# Fitting a minibinder to methylmalonyl-CoA epimerase

This site poses a problem of mixed chemistry. Leucine, phenylalanine and proline side chains, which favor burial, lie among histidines and charged groups, which need water or a polar partner. A binder has to cover the first kind without stranding the second.

The target is methylmalonyl-CoA epimerase, mitochondrial, from Digenea, and the binder is a 70-residue miniprotein. All structures and outcomes here come from computation, and none is measured.

Target sequence: MLAKLQPLLCSFARGLSTKPWKVTGLNHVAMVVPDVEKAATFYRDTFGVQVDKPFTAEAHGVHVAFVHMGNTKIELISPIDEHSPVAKFLERNKSGGLHHICVEVDDLRGAVEGIKKKNLRFLAPEPKVGACGLPVIFMHPKDANGVLIELEASHSTEGH

Starting binder: GEKKYYFEAPKKYYEVLEKYLKDKLDIEDALIMSYIYMQVFNEVKKYVNPKYLFFKKKDGKIYAVVFEKQ

Predicted starting complex, target first:
Amino acid sequence: MLAKLQPLLCSFARGLSTKPWKVTGLNHVAMVVPDVEKAATFYRDTFGVQVDKPFTAEAHGVHVAFVHMGNTKIELISPIDEHSPVAKFLERNKSGGLHHICVEVDDLRGAVEGIKKKNLRFLAPEPKVGACGLPVIFMHPKDANGVLIELEASHSTEGH
Amino acid sequence: GEKKYYFEAPKKYYEVLEKYLKDKLDIEDALIMSYIYMQVFNEVKKYVNPKYLFFKKKDGKIYAVVFEKQ
Repeated sequence: MLAKLQPLLCSFARGLSTKPWKVTGLNHVAMVVPDVEKAATFYRDTFGVQVDKPFTAEAHGVHVAFVHMGNTKIELISPIDEHSPVAKFLERNKSGGLHHICVEVDDLRGAVEGIKKKNLRFLAPEPKVGACGLPVIFMHPKDANGVLIELEASHSTEGH
Repeated sequence: GEKKYYFEAPKKYYEVLEKYLKDKLDIEDALIMSYIYMQVFNEVKKYVNPKYLFFKKKDGKIYAVVFEKQ
């Protein structure tokens, strides 16, 4: 039942030329740093940007500070202690480095389906609601050029 | 003080955790450790009030050693 009168070829062509889902923003770039307070001060003093008060994210084993860059945020993270999952990252990269990026998508289930069709792996079978209250899922970094990519459902600001 | 608990880590994480405990993670697996830590912490949170945890191998099994808030 693929045949329709006149719209079949147009619909098929339109489907091929449009993505069923799209990236709507870069929510944040997370960077491991030795000292969140020092890094936060560097961004505030050097670039004059807003930097939120640091806090501890116990479930992640890190201290966190958000640096607002206008159209995205930098998430600065440092180990709570030597058992933090990022402590060994710093042993290998003493100055720190990129940890992950979080990409917003307008249709998370559509994105997951489309990415799986490319034989690219996720770290979980299905999205789960993240700390922000929106569904998230992580791509396997070995399939993503060595980058840990978090996909997050686009917004809403409603109910926040 | 702090109370200490042992929880067996999910077996699906053993490959990465073995490398982690041997200090043999490559860069990509090191990034996955943050994901594993979060998953285990949130699972443990269903049973106790964790402050932090670390992983330890004993008798062929890998445990999350969890320190509870008071």

Each mutant is built on the current lead, the best design so far, and compared with it. Target residues are always labelled as such; all others belong to the binder.

## The charged rim

The first mutant changes Lys69 to Ala, in a loop where the lysine forms a salt bridge with target Glu58. Carrying this mutation, the binder is predicted to interact more weakly than the starting design. No reliable pose emerges, but alanine cannot pair with a carboxylate, so the missing bridge is a plausible cause.

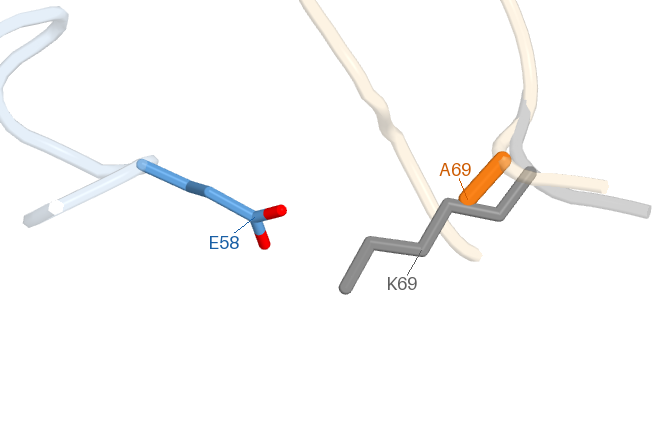
Lys69 to Ala, overlaid on the earlier pose near target Glu58, with the old side chain gray, the new one orange and target residues blue. The close-ups each come from a single predicted structure, whose polar contacts are dashed; the text follows the consensus of the predictions, so the two can differ.

Next come Asp23 to Asn and Glu28 to Asp. Asp23, in a loop, pairs with target Lys88 and Arg92 but also lies near the like charge of target Glu91. Glu28, on helix 2, rests against target Pro141 and Lys142. As for this pair, the binder ends up binding worse in the prediction, with no dependable placement. Either the neutralized charge or the shortened side chain could be responsible.

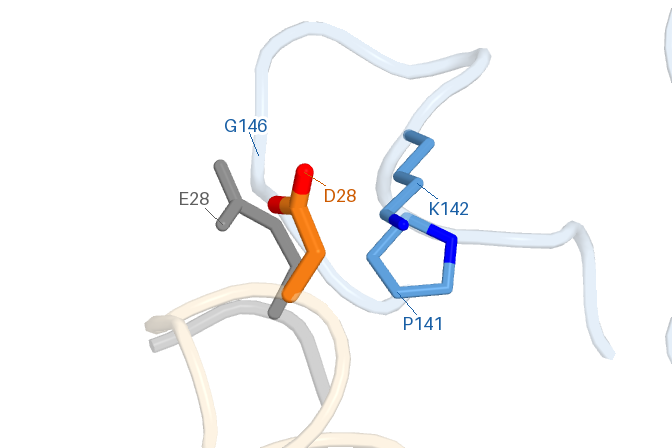
Glu28 to Asp beside target Pro141, Lys142 and Gly146.

Glu28 to Asp is then tried alone, keeping the charge beside target Pro141 and Lys142 while removing a methylene. The binder is now expected to bind much less readily, again without a trustworthy pose. Reach may matter here, though nothing in the contacts explains why this mutation fares worse alone than in the pair.

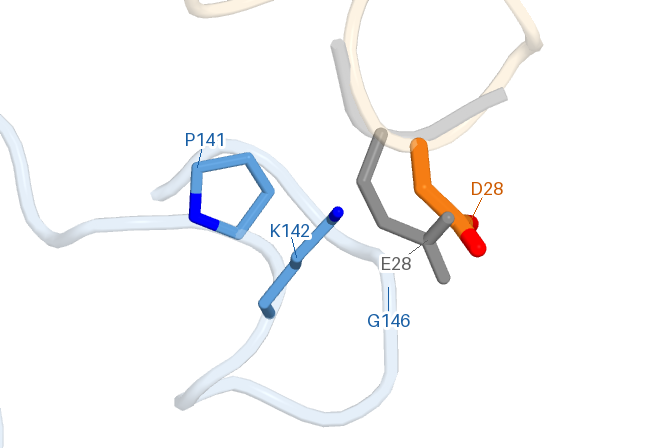
Glu28 to Asp, superimposed on the earlier pose, with target Pro141, Lys142 and Gly146.

## Helix 2 and the neighboring strand

Another mutant combines Tyr35 to Asp with Leu53 to Tyr. Tyr35, on helix 2, lies against target Leu123 and Phe138 and hydrogen-bonds to the backbone of that leucine. Leu53, on strand 2, only grazes target His83. The predicted result, in short, is far worse, and the binder finds no convincing position. Replacing an aromatic ring with a carboxylate beside nonpolar groups is probably costly, although Tyr53 may share the blame.

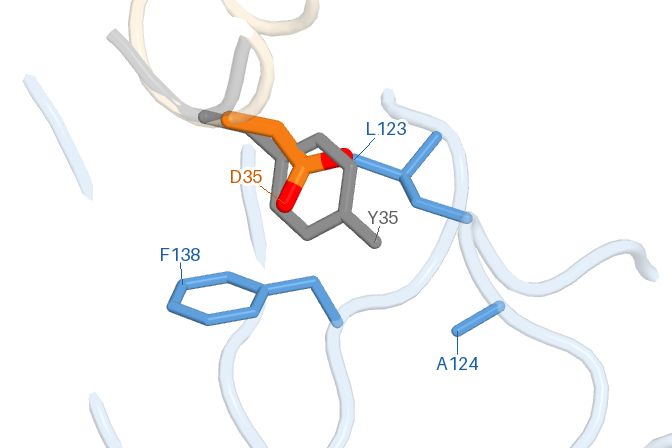
Tyr35 to Asp, overlaid on the earlier pose, with target Leu123, Ala124 and Phe138.

Ala9 to Val, in a loop, comes with Ile27 to Glu, on helix 2. Neither original residue keeps steady contact with the target. From what the model says, the pair likely enhances binding greatly, and it becomes the current lead.

Val9 still makes no steady contact, while Glu27 brushes target Arg92. Elsewhere, Asp23 is no longer close to target Glu91, and Glu28 leaves target Pro141. An acid near an arginine and relief of a repulsion could both help, but such small changes hardly explain so large a gain, and an indirect effect of Val9 remains possible.

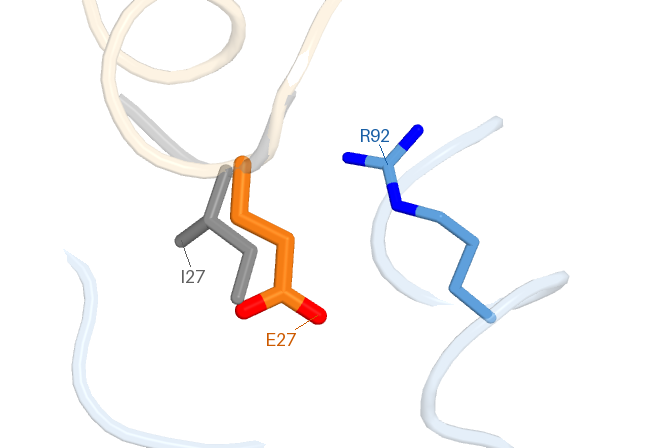
Ile27 to Glu near target Arg92.

Phe54 to Tyr adds a hydroxyl to a strand 2 ring that lies on target His83. Under this mutation, the modelled interface becomes stronger, and Tyr54 is carried forward. The ring keeps its partner, while Leu31 picks up packing on target Phe89 and Met38 on target Phe138. No new hydrogen bond appears, so the benefit may come from better seating of helix 2.

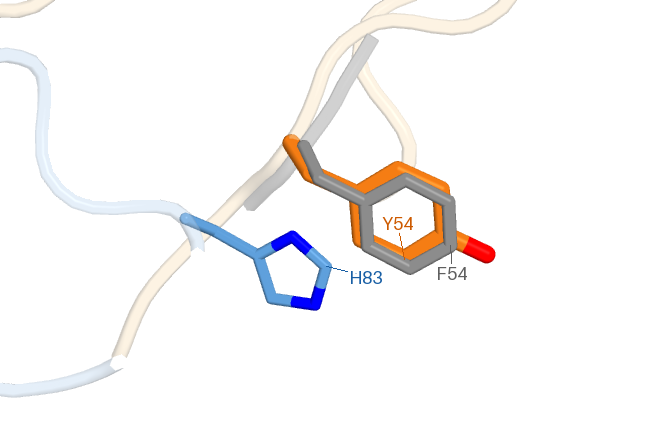
Phe54 to Tyr against target His83.

The following mutant joins Asp23 to Gly with Phe41 to Tyr. In the current lead, Asp23 only skims target Lys88 and Arg92, and Phe41, on helix 2, covers target Glu58 and Ala59. Carrying both, the binder forms a far weaker predicted interaction.

Tyr41 keeps the same partners, but Gly23 has no steady contact. Asp29 loses its packing on target Lys142, and Met38 comes off target Phe138. Glu28 returns to target Pro141, and Lys19 approaches the like charge of target Lys142. A more flexible, less acidic loop might cause this shift, but the added hydroxyl cannot be cleared.

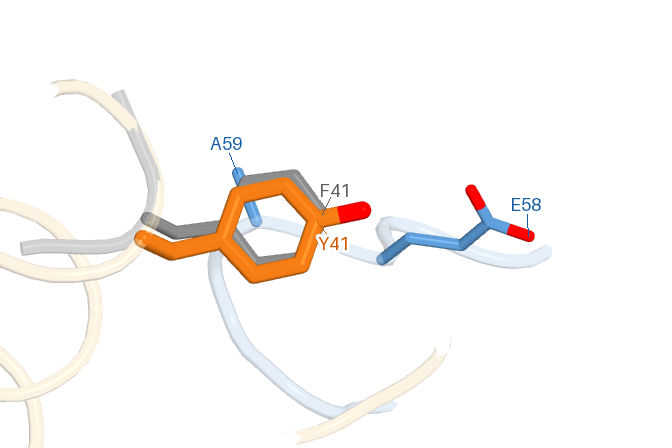
Phe41 to Tyr beside target Glu58 and Ala59.

## The central pocket and its flanks

Leu31 to Gly and Asn42 to Ser both fall on helix 2. Leu31 nestles among target Phe89, His99, Pro141 and Leu148, whereas Asn42 just reaches target Ala59. With these two, the binder ends up with far worse predicted binding and no settled pose. Glycine would empty the pocket and tends to destabilize helices, making it the likelier culprit, though it is not tested alone.

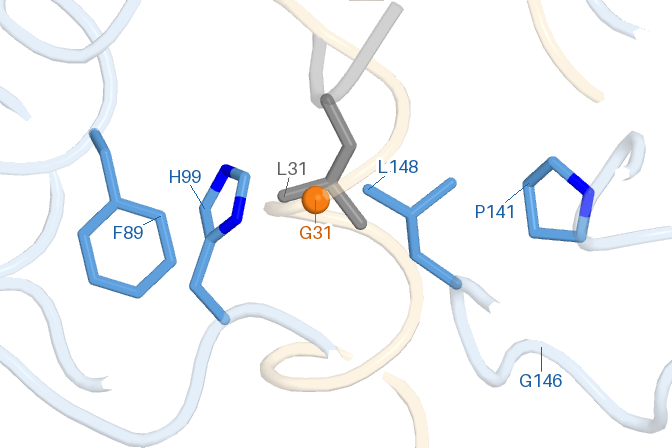
Leu31 to Gly among target Phe89, His99, Pro141 and Leu148.

Tyr20 to Ile is paired with Glu28 to Leu. Tyr20, on helix 1, leans on target Lys88 and forms a backbone hydrogen bond with it. Glu28 now sits against target Lys142 and Gly146. This binder is expected to engage the target much less readily, and its placement is uncertain. It gives up both a broad ring and an acid beside a lysine, and either loss could matter.

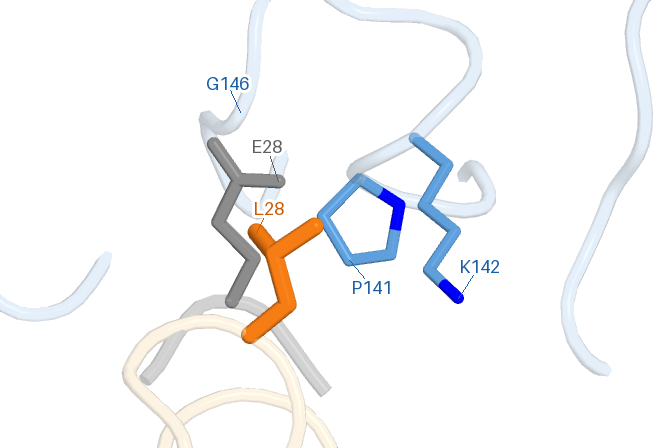
Glu28 to Leu with target Pro141, Lys142 and Gly146.

Met33 to Lys and Met38 to Lys put positive charges on helix 2. Met33 lightly touches target Pro85, and Met38 lies across target His60 and Phe138. Summed up, the prediction is much worse, with no credible pose. Lysine resembles methionine in length, but partly burying its charged tip against these rings would probably be expensive.

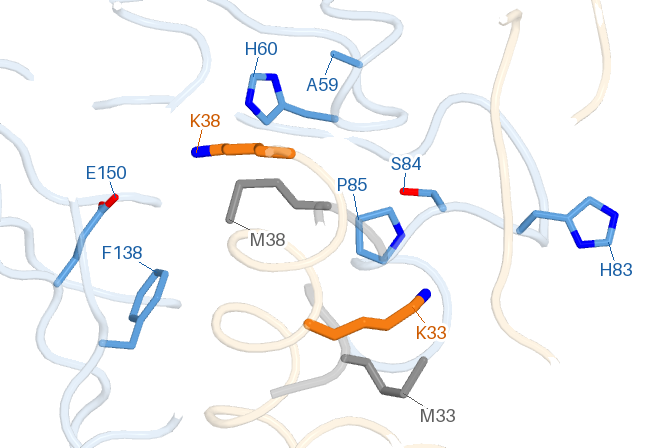
Met33 to Lys and Met38 to Lys near target His60, Pro85 and Phe138.

Now consider Asp26 to Tyr with Ala30 to Tyr. Asp26, in the loop before helix 2, forms a salt bridge with target Lys142, and Ala30, on the helix, scarcely reaches target Arg92. According to the model, the pair likely diminishes binding.

Tyr30 does pack against target Lys88 and Arg92. However, Tyr26 holds no steady contact, and Asp29 stops packing on target Lys142. The loosened grip on that lysine may outweigh whatever the new ring provides.

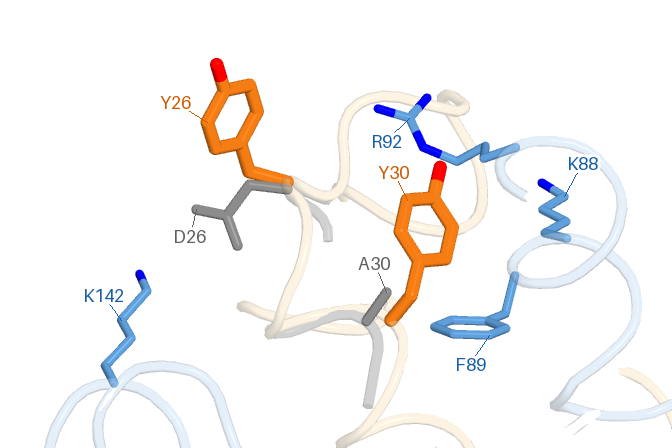
Asp26 to Tyr and Ala30 to Tyr with target Lys88, Phe89, Arg92 and Lys142.

## Around target Lys142, Pro85 and Asp81

Glu28 to Asp returns, this time in the current lead, where the glutamate touches target Lys142 and Gly146. Under this mutation, the computed interface becomes weaker. Asp28 lies against target Pro141 and Lys142, while Asp29 loses its packing on that lysine and Tyr35 loses its hydrogen bond to target Leu123. The shorter acid may nudge the helix enough to disturb contacts two turns away.

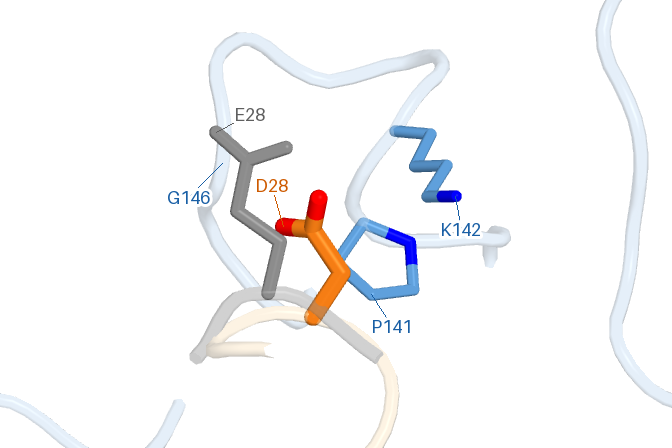
Glu28 to Asp near target Pro141, Lys142 and Gly146.

Glu28 to Asn and Leu31 to Ile alter both the residue beside target Lys142 and the one among target Phe89, His99, Pro141 and Leu148. Carrying them, the binder is predicted to form a far weaker interaction, and no clear pose results. Asparagine drops the charge, while isoleucine branches closer to the backbone than leucine and may fit poorly. Their effects cannot be separated.

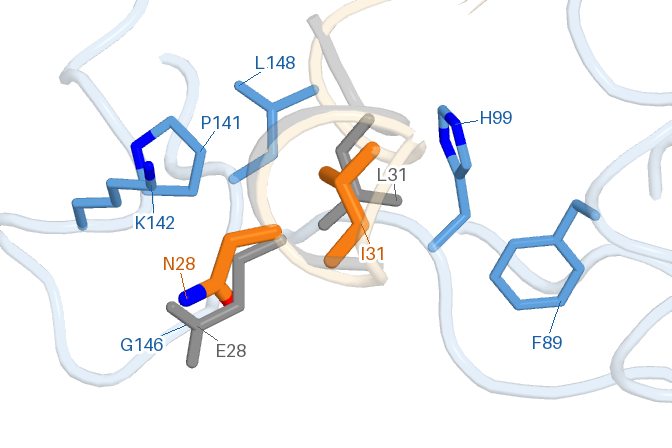
Glu28 to Asn and Leu31 to Ile with target Phe89, His99, Lys142 and Leu148.

Tyr20 to Phe accompanies Met33 to Ile. Tyr20 has its packing and backbone hydrogen bond at target Lys88, and Met33 its glancing contact with target Pro85. Here the binder ends up binding far worse in the model, without a reliable position. The contacts offer no clear reason, since phenylalanine keeps the ring and Met33 contributes little directly.

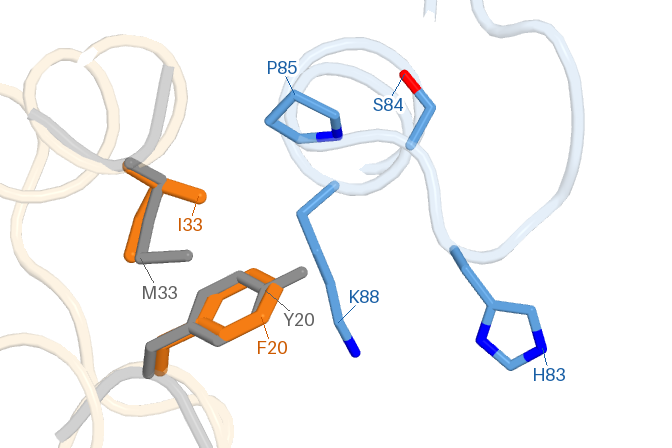
Tyr20 to Phe and Met33 to Ile near target Pro85 and Lys88.

Glu28 to Asp appears again, now with Tyr52 to Arg. Glu28 touches target Lys142 and Gly146, while Tyr52, on strand 2, makes only faint contact with target Ile80 and Asp81. The binder is now predicted to bind more readily, and both mutations enter the current lead.

Asp28 stays against target Lys142, and Arg52 forms a salt bridge with target Asp81. Because Asp28 alone sets this same lead back, the arginine probably supplies the gain. A mutation can be carried forward without being helpful itself.

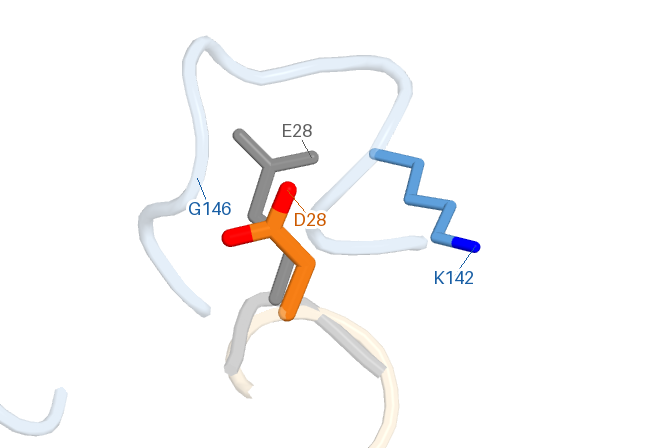
Glu28 to Asp beside target Lys142 and Gly146.

## The packing face of helix 2

Tyr37 to Phe removes the hydroxyl from a ring that lies against target Ala59, His60, Gly61 and Pro85. In a phrase, the predicted outcome is far worse, with no dependable pose. Tyr37 shows no hydrogen bond to the target, so the contacts leave this unexplained. The hydroxyl may complete the fit or suit a partly polar environment.

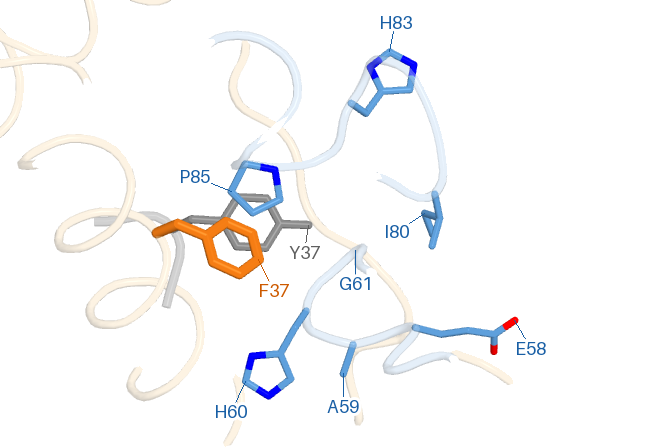
Tyr37 to Phe with target Ala59, His60, Gly61 and Pro85.

Ala30 to Leu with Met38 to Ala enlarges one side chain and trims another. Ala30 hardly touches target Arg92, while Met38 spans target His60 and Phe138. From what the model says, the combination likely enhances binding, and it becomes the current lead.

Leu30 packs on target Lys88, Phe89 and Arg92, and Glu27 gains a salt bridge to that arginine. Ala38 retains only target His60, and Leu31 leaves target Pro141. Leucine plausibly suits the phenyl ring and the hydrocarbon stems of the basic residues, though the smaller Ala38 may also help the helix settle.

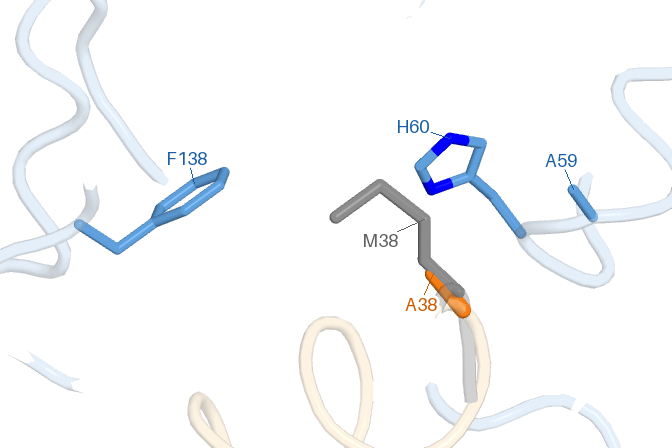
Met38 to Ala near target Ala59, His60 and Phe138.

Leu31 to Tyr places a larger, aromatic residue where leucine meets target Phe89, His99 and Leu148. Under this mutation, the interface is expected to become weaker. Tyr31 keeps those partners, but Tyr20 loses its backbone hydrogen bond to target Lys88, Asp29 loses its salt bridge to target Lys142, and Lys19 nears that lysine's like charge. The extra bulk may displace the binder enough to spoil the rim.

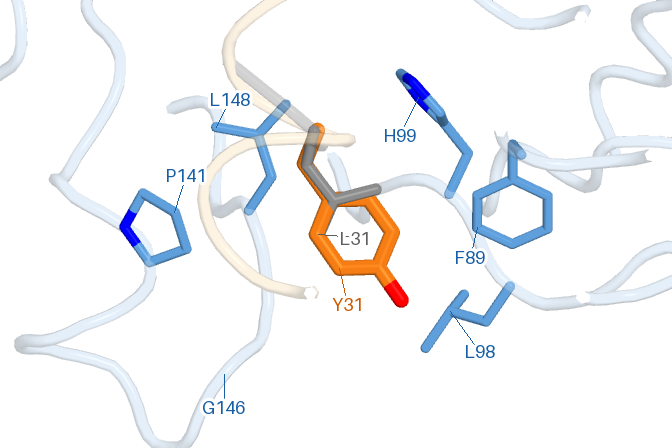
Leu31 to Tyr among target Phe89, His99 and Leu148.

## The interface as a whole

The best design carries Ala9 to Val, Ile27 to Glu, Glu28 to Asp, Ala30 to Leu, Met38 to Ala, Tyr52 to Arg and Phe54 to Tyr. It is predicted to bind far better than the start, with a confidently modelled interface.

Final binder: GEKKYYFEVPKKYYEVLEKYLKDKLDEDDLLIMSYIYAQVFNEVKKYVNPKRLYFKKKDGKIYAVVFEKQ

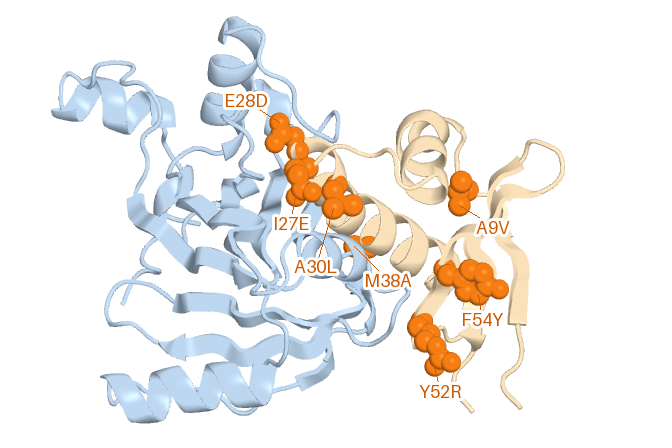
The final complex, with the target pale blue, the binder pale orange and side chains that differ from the start as orange spheres.

The predictions favor a closely fitted helix 2 at the center. Leu30 and Leu31 cover target Phe89, Ile32 and Tyr35 meet target Leu123, and Ser34 hydrogen-bonds to target His99. Tyr37 and Phe41 lie over the stretch around target Ala59. Leucine is preferred to tyrosine at 31, tyrosine to phenylalanine at 37 and 54, and position 38 can be small.

At the rim, they favor complementary charges: Asp23 and Glu27 facing target Arg92, Asp26 and Asp29 facing target Lys142, Arg52 facing target Asp81, and Lys69 facing target Glu58. Tyr20 is best kept against target Lys88. The changes to avoid are removing those charges, shortening Glu28 on its own and, on the less certain evidence of paired mutations, emptying or reshaping the Leu31 pocket or putting charged groups on the packing face.